Client: A histidine sits on a target strand, flanked by hydrophobic side chains, where my 76-residue minibinder is modelled to dock. The target is ribonuclease P protein component 2 from unclassified Candidatus Altiarchaeales.

Target sequence: MFGWFSMPKLLPKTLRERNRYIAFEVVSNQRPSRRDLVSSLWYYHLRLWGEYGASRSSLWLMDWDKEKARGIIKVNHKSVDDVRATLALTSKIDRDDALIHVLKVSGTLKKARQAISK

Starting binder: QKFSFSKSKRKKLKKEFEKLYKKYGGSKKDYKIFESFLEALAFEGSISESRVRFILSFMSPKLAKELYKLIKEISQ

Consultant: That is target His101, facing the binder's helix 2. All structures and binding changes here are computed predictions, with nothing measured in the lab. Each round mutates the parent sequence, meaning the best binder so far.

Client: Where does the R51L variant land relative to the parent sequence?

Consultant: Below it, as predicted. Binder Arg51, on helix 3, rests against target Ser91 and hydrogen-bonds to the Ala98 backbone. Leucine's side chain cannot donate that bond, which may explain why the variant has no reliable placement.

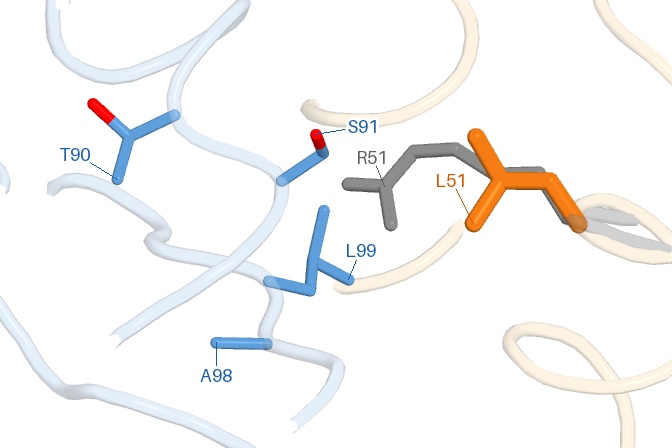
R51L is overlaid on the parent pose, with the old side chain gray, the new one orange, and target residues including Ser91 and Ala98 blue. Only one of the repeated predictions is pictured each time, with dashes for its possible hydrogen bonds; the text follows the consensus of the predictions, so the two can differ.

Client: What's the likely effect of E39D, F43R and R51A?

Consultant: Likely a loss in binding, with uncertain docking. On helix 2, binder Glu39 forms a salt bridge with target Arg84, and binder Phe43 covers target Ala85, Ala88 and Leu89. A shorter acid, a charge on that hydrophobic patch and the missing Arg51 bond could each hurt.

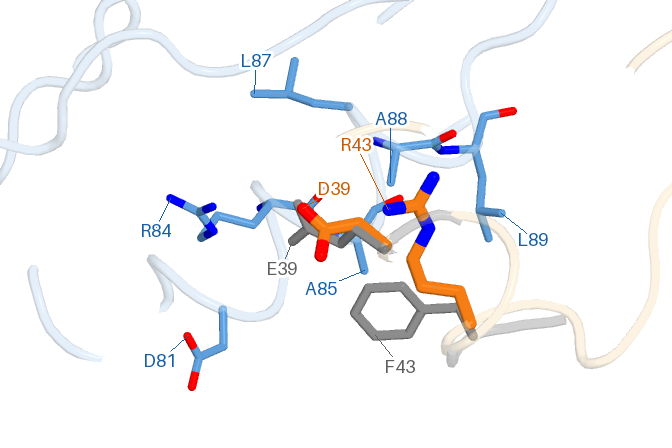
F43R and E39D are overlaid on the parent pose near target Arg84, Ala85 and Leu89.

Client: Would S36A strengthen how the binder grips the target?

Consultant: No, predicted binding stays roughly where it was. Alanine on helix 2 touches target Leu99 and His101 just as serine does, so the hydroxyl seems dispensable in this setting. The parent sequence keeps serine.

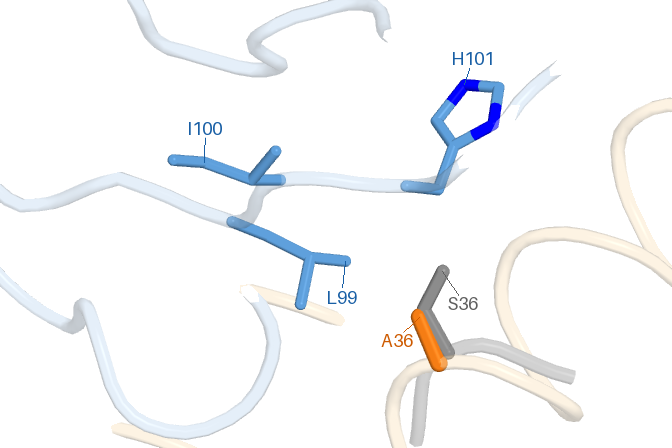
S36A is shown beside target Leu99, Ile100 and His101.

Client: Where does I33W land?

Consultant: Below the parent sequence in predicted binding. Binder Ile33, on helix 2, only grazes target Leu99. Tryptophan may be too bulky there, though its variant docks too uncertainly to tell.

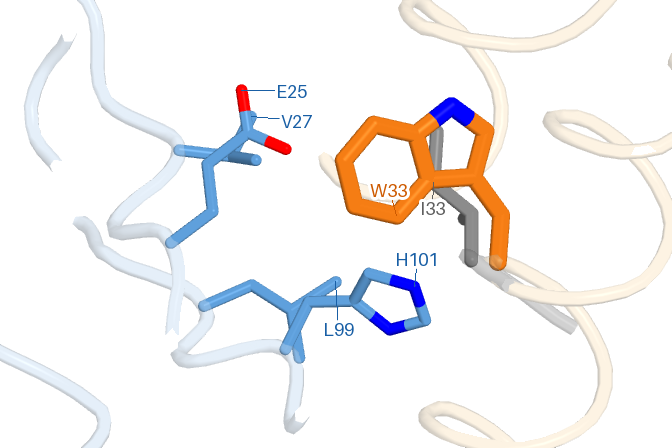
I33W is shown near target Val27, Leu99 and His101.

Client: What should I expect from E44Y?

Consultant: Likely weaker binding. Binder Glu44, on helix 2, lies against target Leu89. An aromatic ring might seem a good partner for leucine, yet no dependable pose emerges, and the contacts don't explain why.

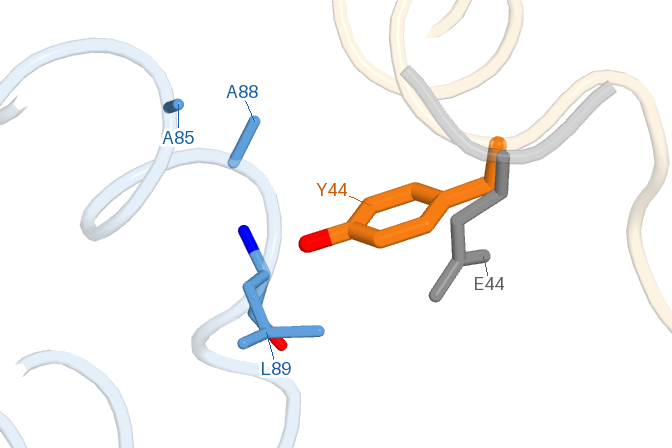
E44Y is shown near target Ala85, Ala88 and Leu89.

Client: Would I33M, F43W and F54D tighten the grip?

Consultant: No, the predicted grip weakens, and the placement is unresolved. Binder Phe54, on helix 3, leans on target Asp97 and Ala98, so aspartate would put like charges together. That is plausibly costly, but the other two mutations could contribute.

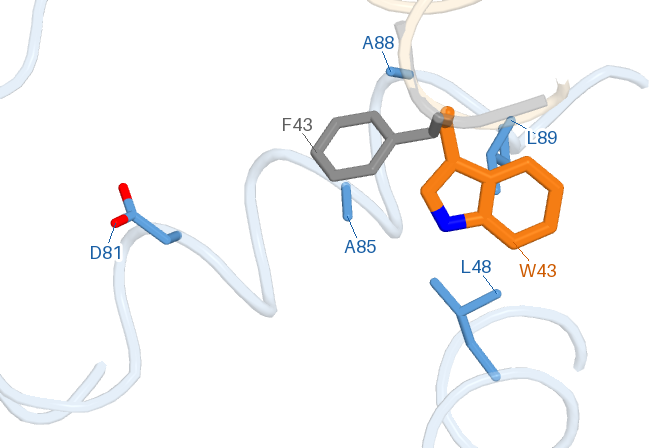
F43W is overlaid on the parent pose near target Leu48, Ala85 and Leu89.

Client: How does a variant with K32H, E44Y and F54Y compare?

Consultant: It is predicted to fall below the parent sequence, with no clear docking. Binder Lys32, on helix 2, lies along target His101 and Leu103. Histidine shortens that reach, while Tyr54 adds a hydroxyl near target Asp97. E44Y already loses alone, so it may be responsible.

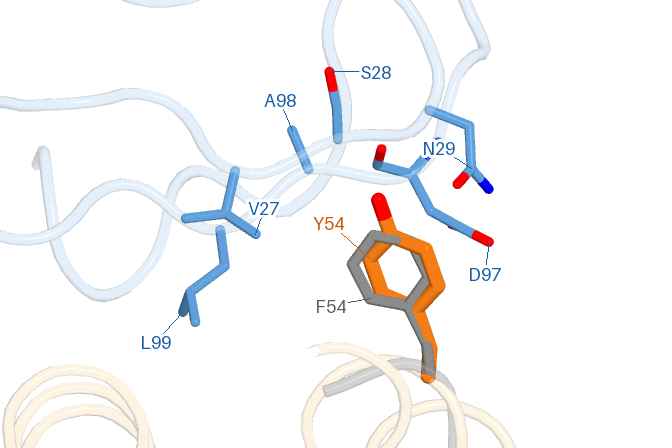
F54Y is overlaid on the parent pose near target Asp97 and Ala98.

Client: What's the likely effect of K29R, K32N and F43W?

Consultant: Likely a large gain in binding, and this becomes the parent sequence. On helix 2, binder Lys29 has no steady partner, whereas Arg29 forms a salt bridge with target Glu25. Binder Asn32 keeps target His101 but releases Leu103. The larger ring of binder Trp43 leaves target Ala88 and reaches Leu48 and Trp49, retaining Ala85 and Leu89.

Nearby, binder Ile33 settles onto target Leu99 and His101, binder Ser36 trades target Leu99 for a hydrogen bond to the Ile100 backbone, and binder Glu39 loses its salt bridge. Broader hydrophobic cover and the new charge pair probably help, but no mutation earns sole credit, and F43W also appears in an earlier losing combination.

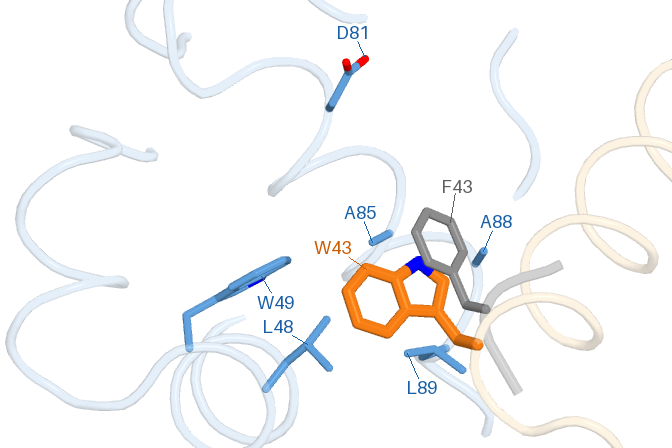
F43W is shown with target Leu48, Trp49, Ala85 and Leu89.

Client: Would I33Y, E44W and F58Y strengthen the hold?

Consultant: No, the modelled hold is far weaker, without a trustworthy pose. Binder Phe58, on helix 3, sits against target Val27 and Ser28. All three mutations enlarge side chains already touching the target, so crowding is a reasonable guess.

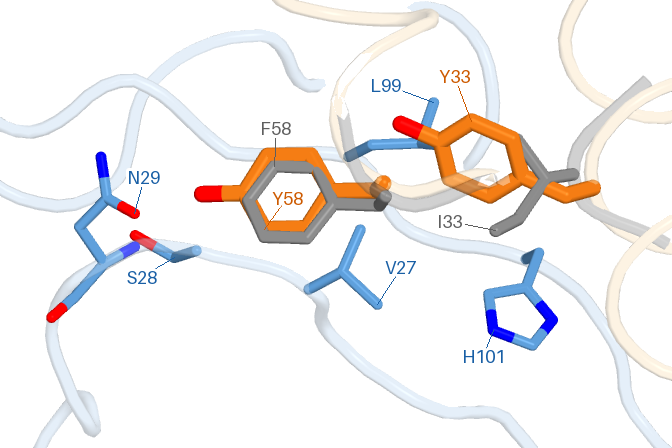
F58Y and I33Y are overlaid on the parent pose near target Val27, Ser28, Leu99 and His101.

Client: Where do R29T, W43R and F58H leave the design?

Consultant: Far below the parent sequence, by prediction. Binder Thr29 loses the bridge to target Glu25 and merely brushes His101, while binder His58 keeps only target Val27. Binder Arg43 still meets target Leu48, Trp49 and Leu89, even hydrogen-bonding to the Leu48 backbone, but its charge probably suits that oily surface poorly.

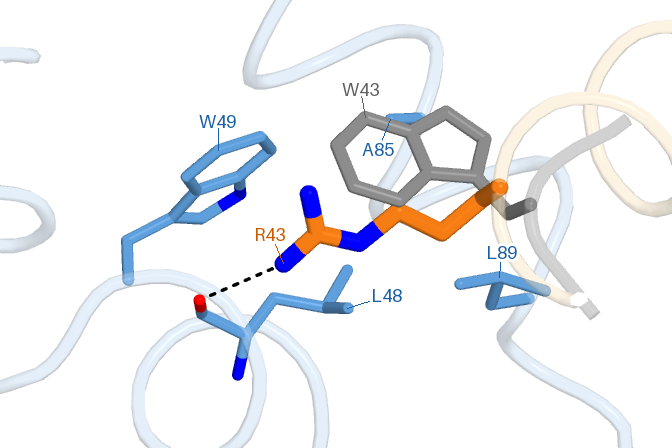
W43R is shown with target Leu48, Trp49, Ala85 and Leu89.

Client: What are I33Y, S36L and E39Y likely to do?

Consultant: Likely cause a large loss in binding, with no settled placement. Binder Ser36 sits close against the target strand, where leucine adds bulk and removes the hydroxyl. The tyrosines could also crowd target Leu99 and Ala85.

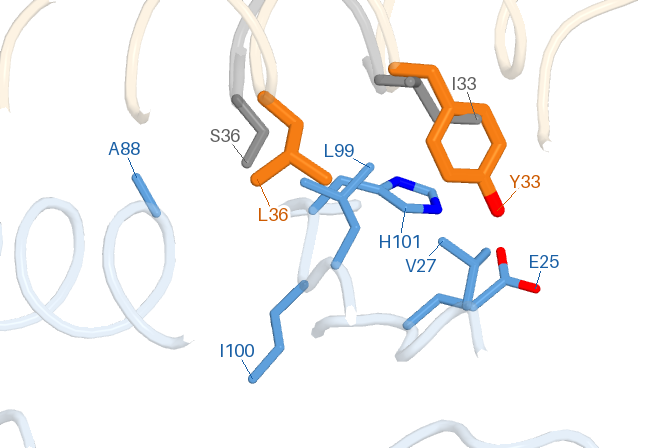
S36L and I33Y are overlaid on the parent pose near target Leu99, Ile100 and His101.

Client: Would F34L improve the grip?

Consultant: No, it is predicted to weaken it. Neither side chain at this helix 2 position steadily touches the target, so contacts don't explain the loss. Phenylalanine may support the binder's own fold.

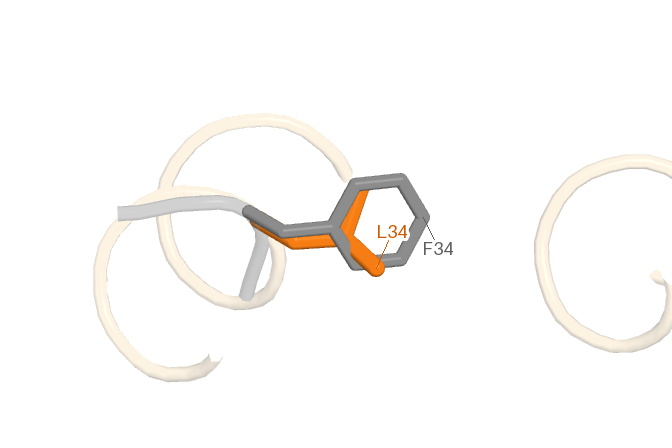
F34L is shown with no target residue close enough to draw.

Client: Where does the N32K, I33L and W43F variant land?

Consultant: Far below the parent sequence in the predictions, and its docking is doubtful. Two mutations restore starting residues, including the smaller ring facing target Leu48 and Trp49, while leucine changes the shape against target Leu99. Keeping binder Arg29 apparently cannot compensate.

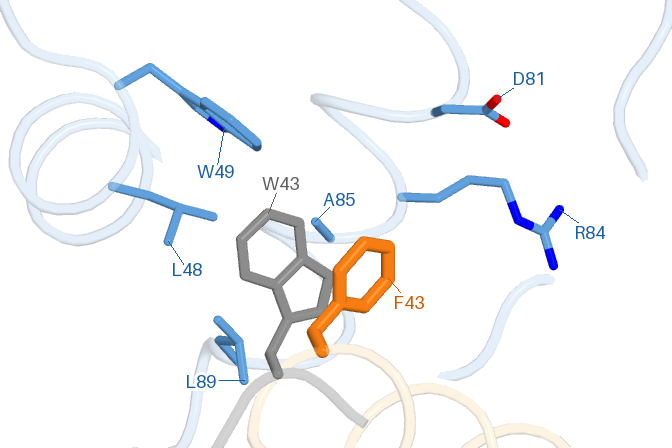
W43F is shown near target Leu48, Trp49, Ala85 and Leu89.

Client: What's the likely effect of I33N, R51L and F54Q?

Consultant: Likely a steep loss in binding, with no credible pose. Polar amides replace two hydrophobic side chains at the interface. Binder Arg51, which now hydrogen-bonds to the backbones of target Ser91 and Ala98, also goes. Any of these could matter.

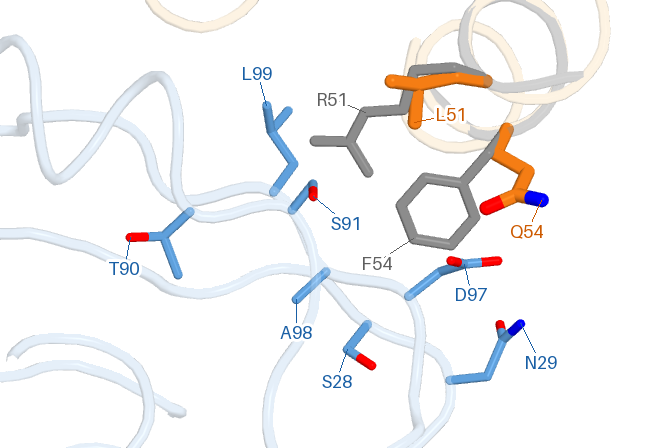
F54Q and R51L are overlaid on the parent pose near target Ser91, Asp97 and Ala98.

Client: Would R29H, E39V and R51A strengthen binding?

Consultant: No, expected binding drops sharply, and the binder cannot be placed reliably. Removing both arginines probably costs the bridge to target Glu25 and the bonds to the target's loop backbone. That obscures whatever valine does beside target Ala85 and Ala88.

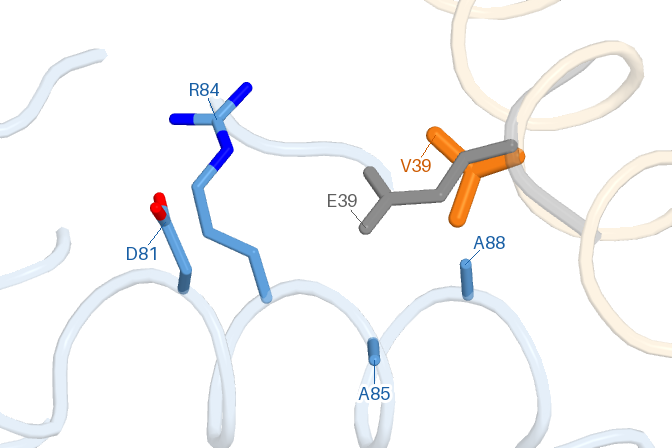
E39V is overlaid on the parent pose near target Arg84, Ala85 and Ala88.

Client: How does a round with N32H, I33V and F58I compare?

Consultant: It is predicted to land below the parent sequence. Binder His32 touches target His101 and Leu103 and bonds to the Val102 backbone. Binder Val33 keeps isoleucine's partners, and binder Ile58 swaps target Ser28 for Leu99. However, binder Arg29 loses target Glu25 and binder Trp43 loses target Leu48, which may outweigh the additions.

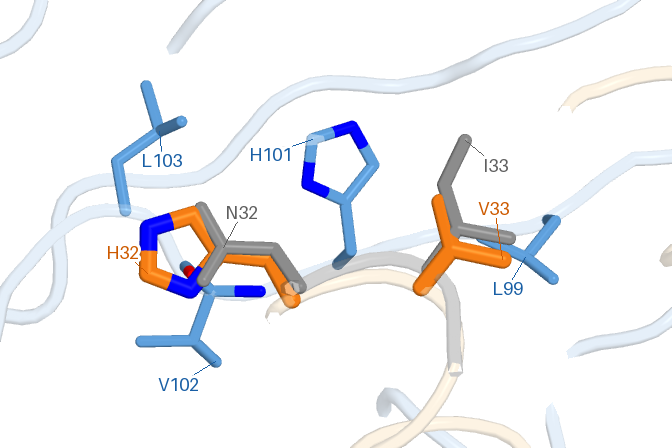
N32H and I33V are shown with target Leu99, His101, Val102 and Leu103.

Client: What should I expect from E39I?

Consultant: Likely a gain in binding, and it joins the parent sequence. Isoleucine meets the same target Ala85 and Ala88, whose methyl groups probably prefer a hydrophobic neighbor to an acid. Binder Glu35, on helix 2, also picks up a salt bridge with target Arg84.

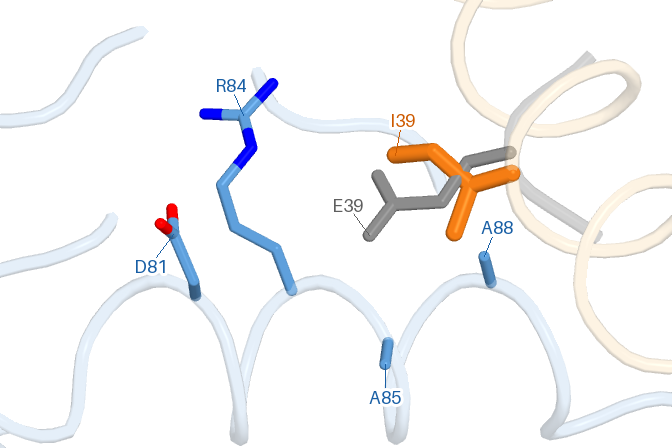
E39I is shown with target Arg84, Ala85 and Ala88.

Client: Would K28E strengthen the grip?

Consultant: No, computed binding is about unchanged, so lysine stays. Either residue at this helix 2 position only skims target Leu103, which may be why reversing the charge matters little.

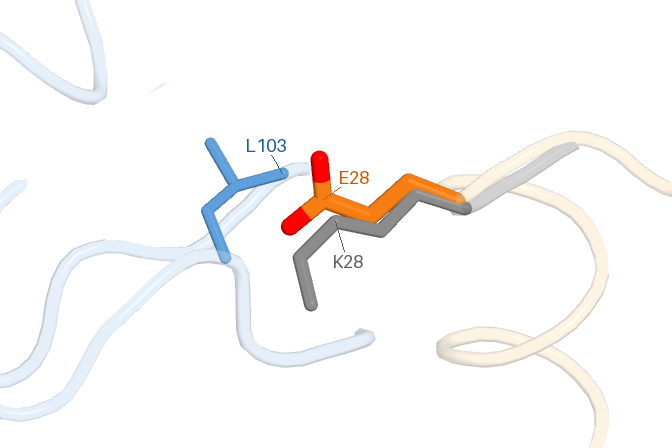
K28E is shown beside target Leu103.

Client: Where does R51M land?

Consultant: Far below the parent sequence in predicted binding, with no convincing placement. Methionine is long and flexible, but its side chain cannot donate hydrogen bonds to the backbones of target Ser91 and Ala98. That suggests arginine's polar tip is what counts.

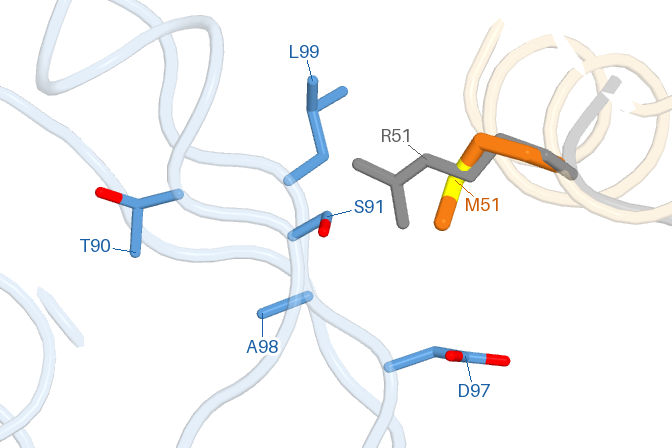
R51M is overlaid on the parent pose near target Ser91 and Ala98.

Client: Which design comes out best overall?

Consultant: The one carrying K29R, K32N, E39I and F43W. It is predicted to bind far better than the start, with a confidently modelled interface.

Final binder: QKFSFSKSKRKKLKKEFEKLYKKYGGSKRDYNIFESFLIALAWEGSISESRVRFILSFMSPKLAKELYKLIKEISQ

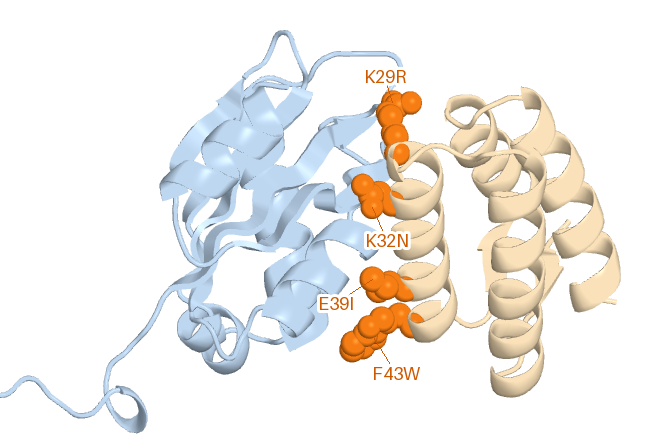
The whole final complex shows the target pale blue and the binder pale orange, with side chains that differ from the start as orange spheres.

Client: So what does this target want from a binder?

Consultant: The predictions favor hydrophobic cover for its helices: tryptophan at binder position 43 against target Leu48, Trp49, Ala85 and Leu89, and isoleucine at 39 against target Ala85 and Ala88. Along the strand bearing target His101, they favor the binder's compact Asn32 and Ser36, which bond to the backbones of target Val102 and Ile100, with binder Ile33 alongside.

Around that core, they favor binder Arg51 bonding to loop backbone, and binder Arg29 and Glu35 pairing with target Glu25 and Arg84. Binder Phe54, Ile55 and Phe58 add hydrophobic contact with target Ala98, Leu99 and Val27. Support for Arg29, Asn32 and Trp43 comes only from combined mutations.

The predictions disfavor nonpolar replacements for binder Arg51, aromatic rings at 33 or 44, and leucine in place of Phe34. Less certainly, since those mutations come in groups, they also argue against bulk at 36, charge at 43 and polar side chains at 54.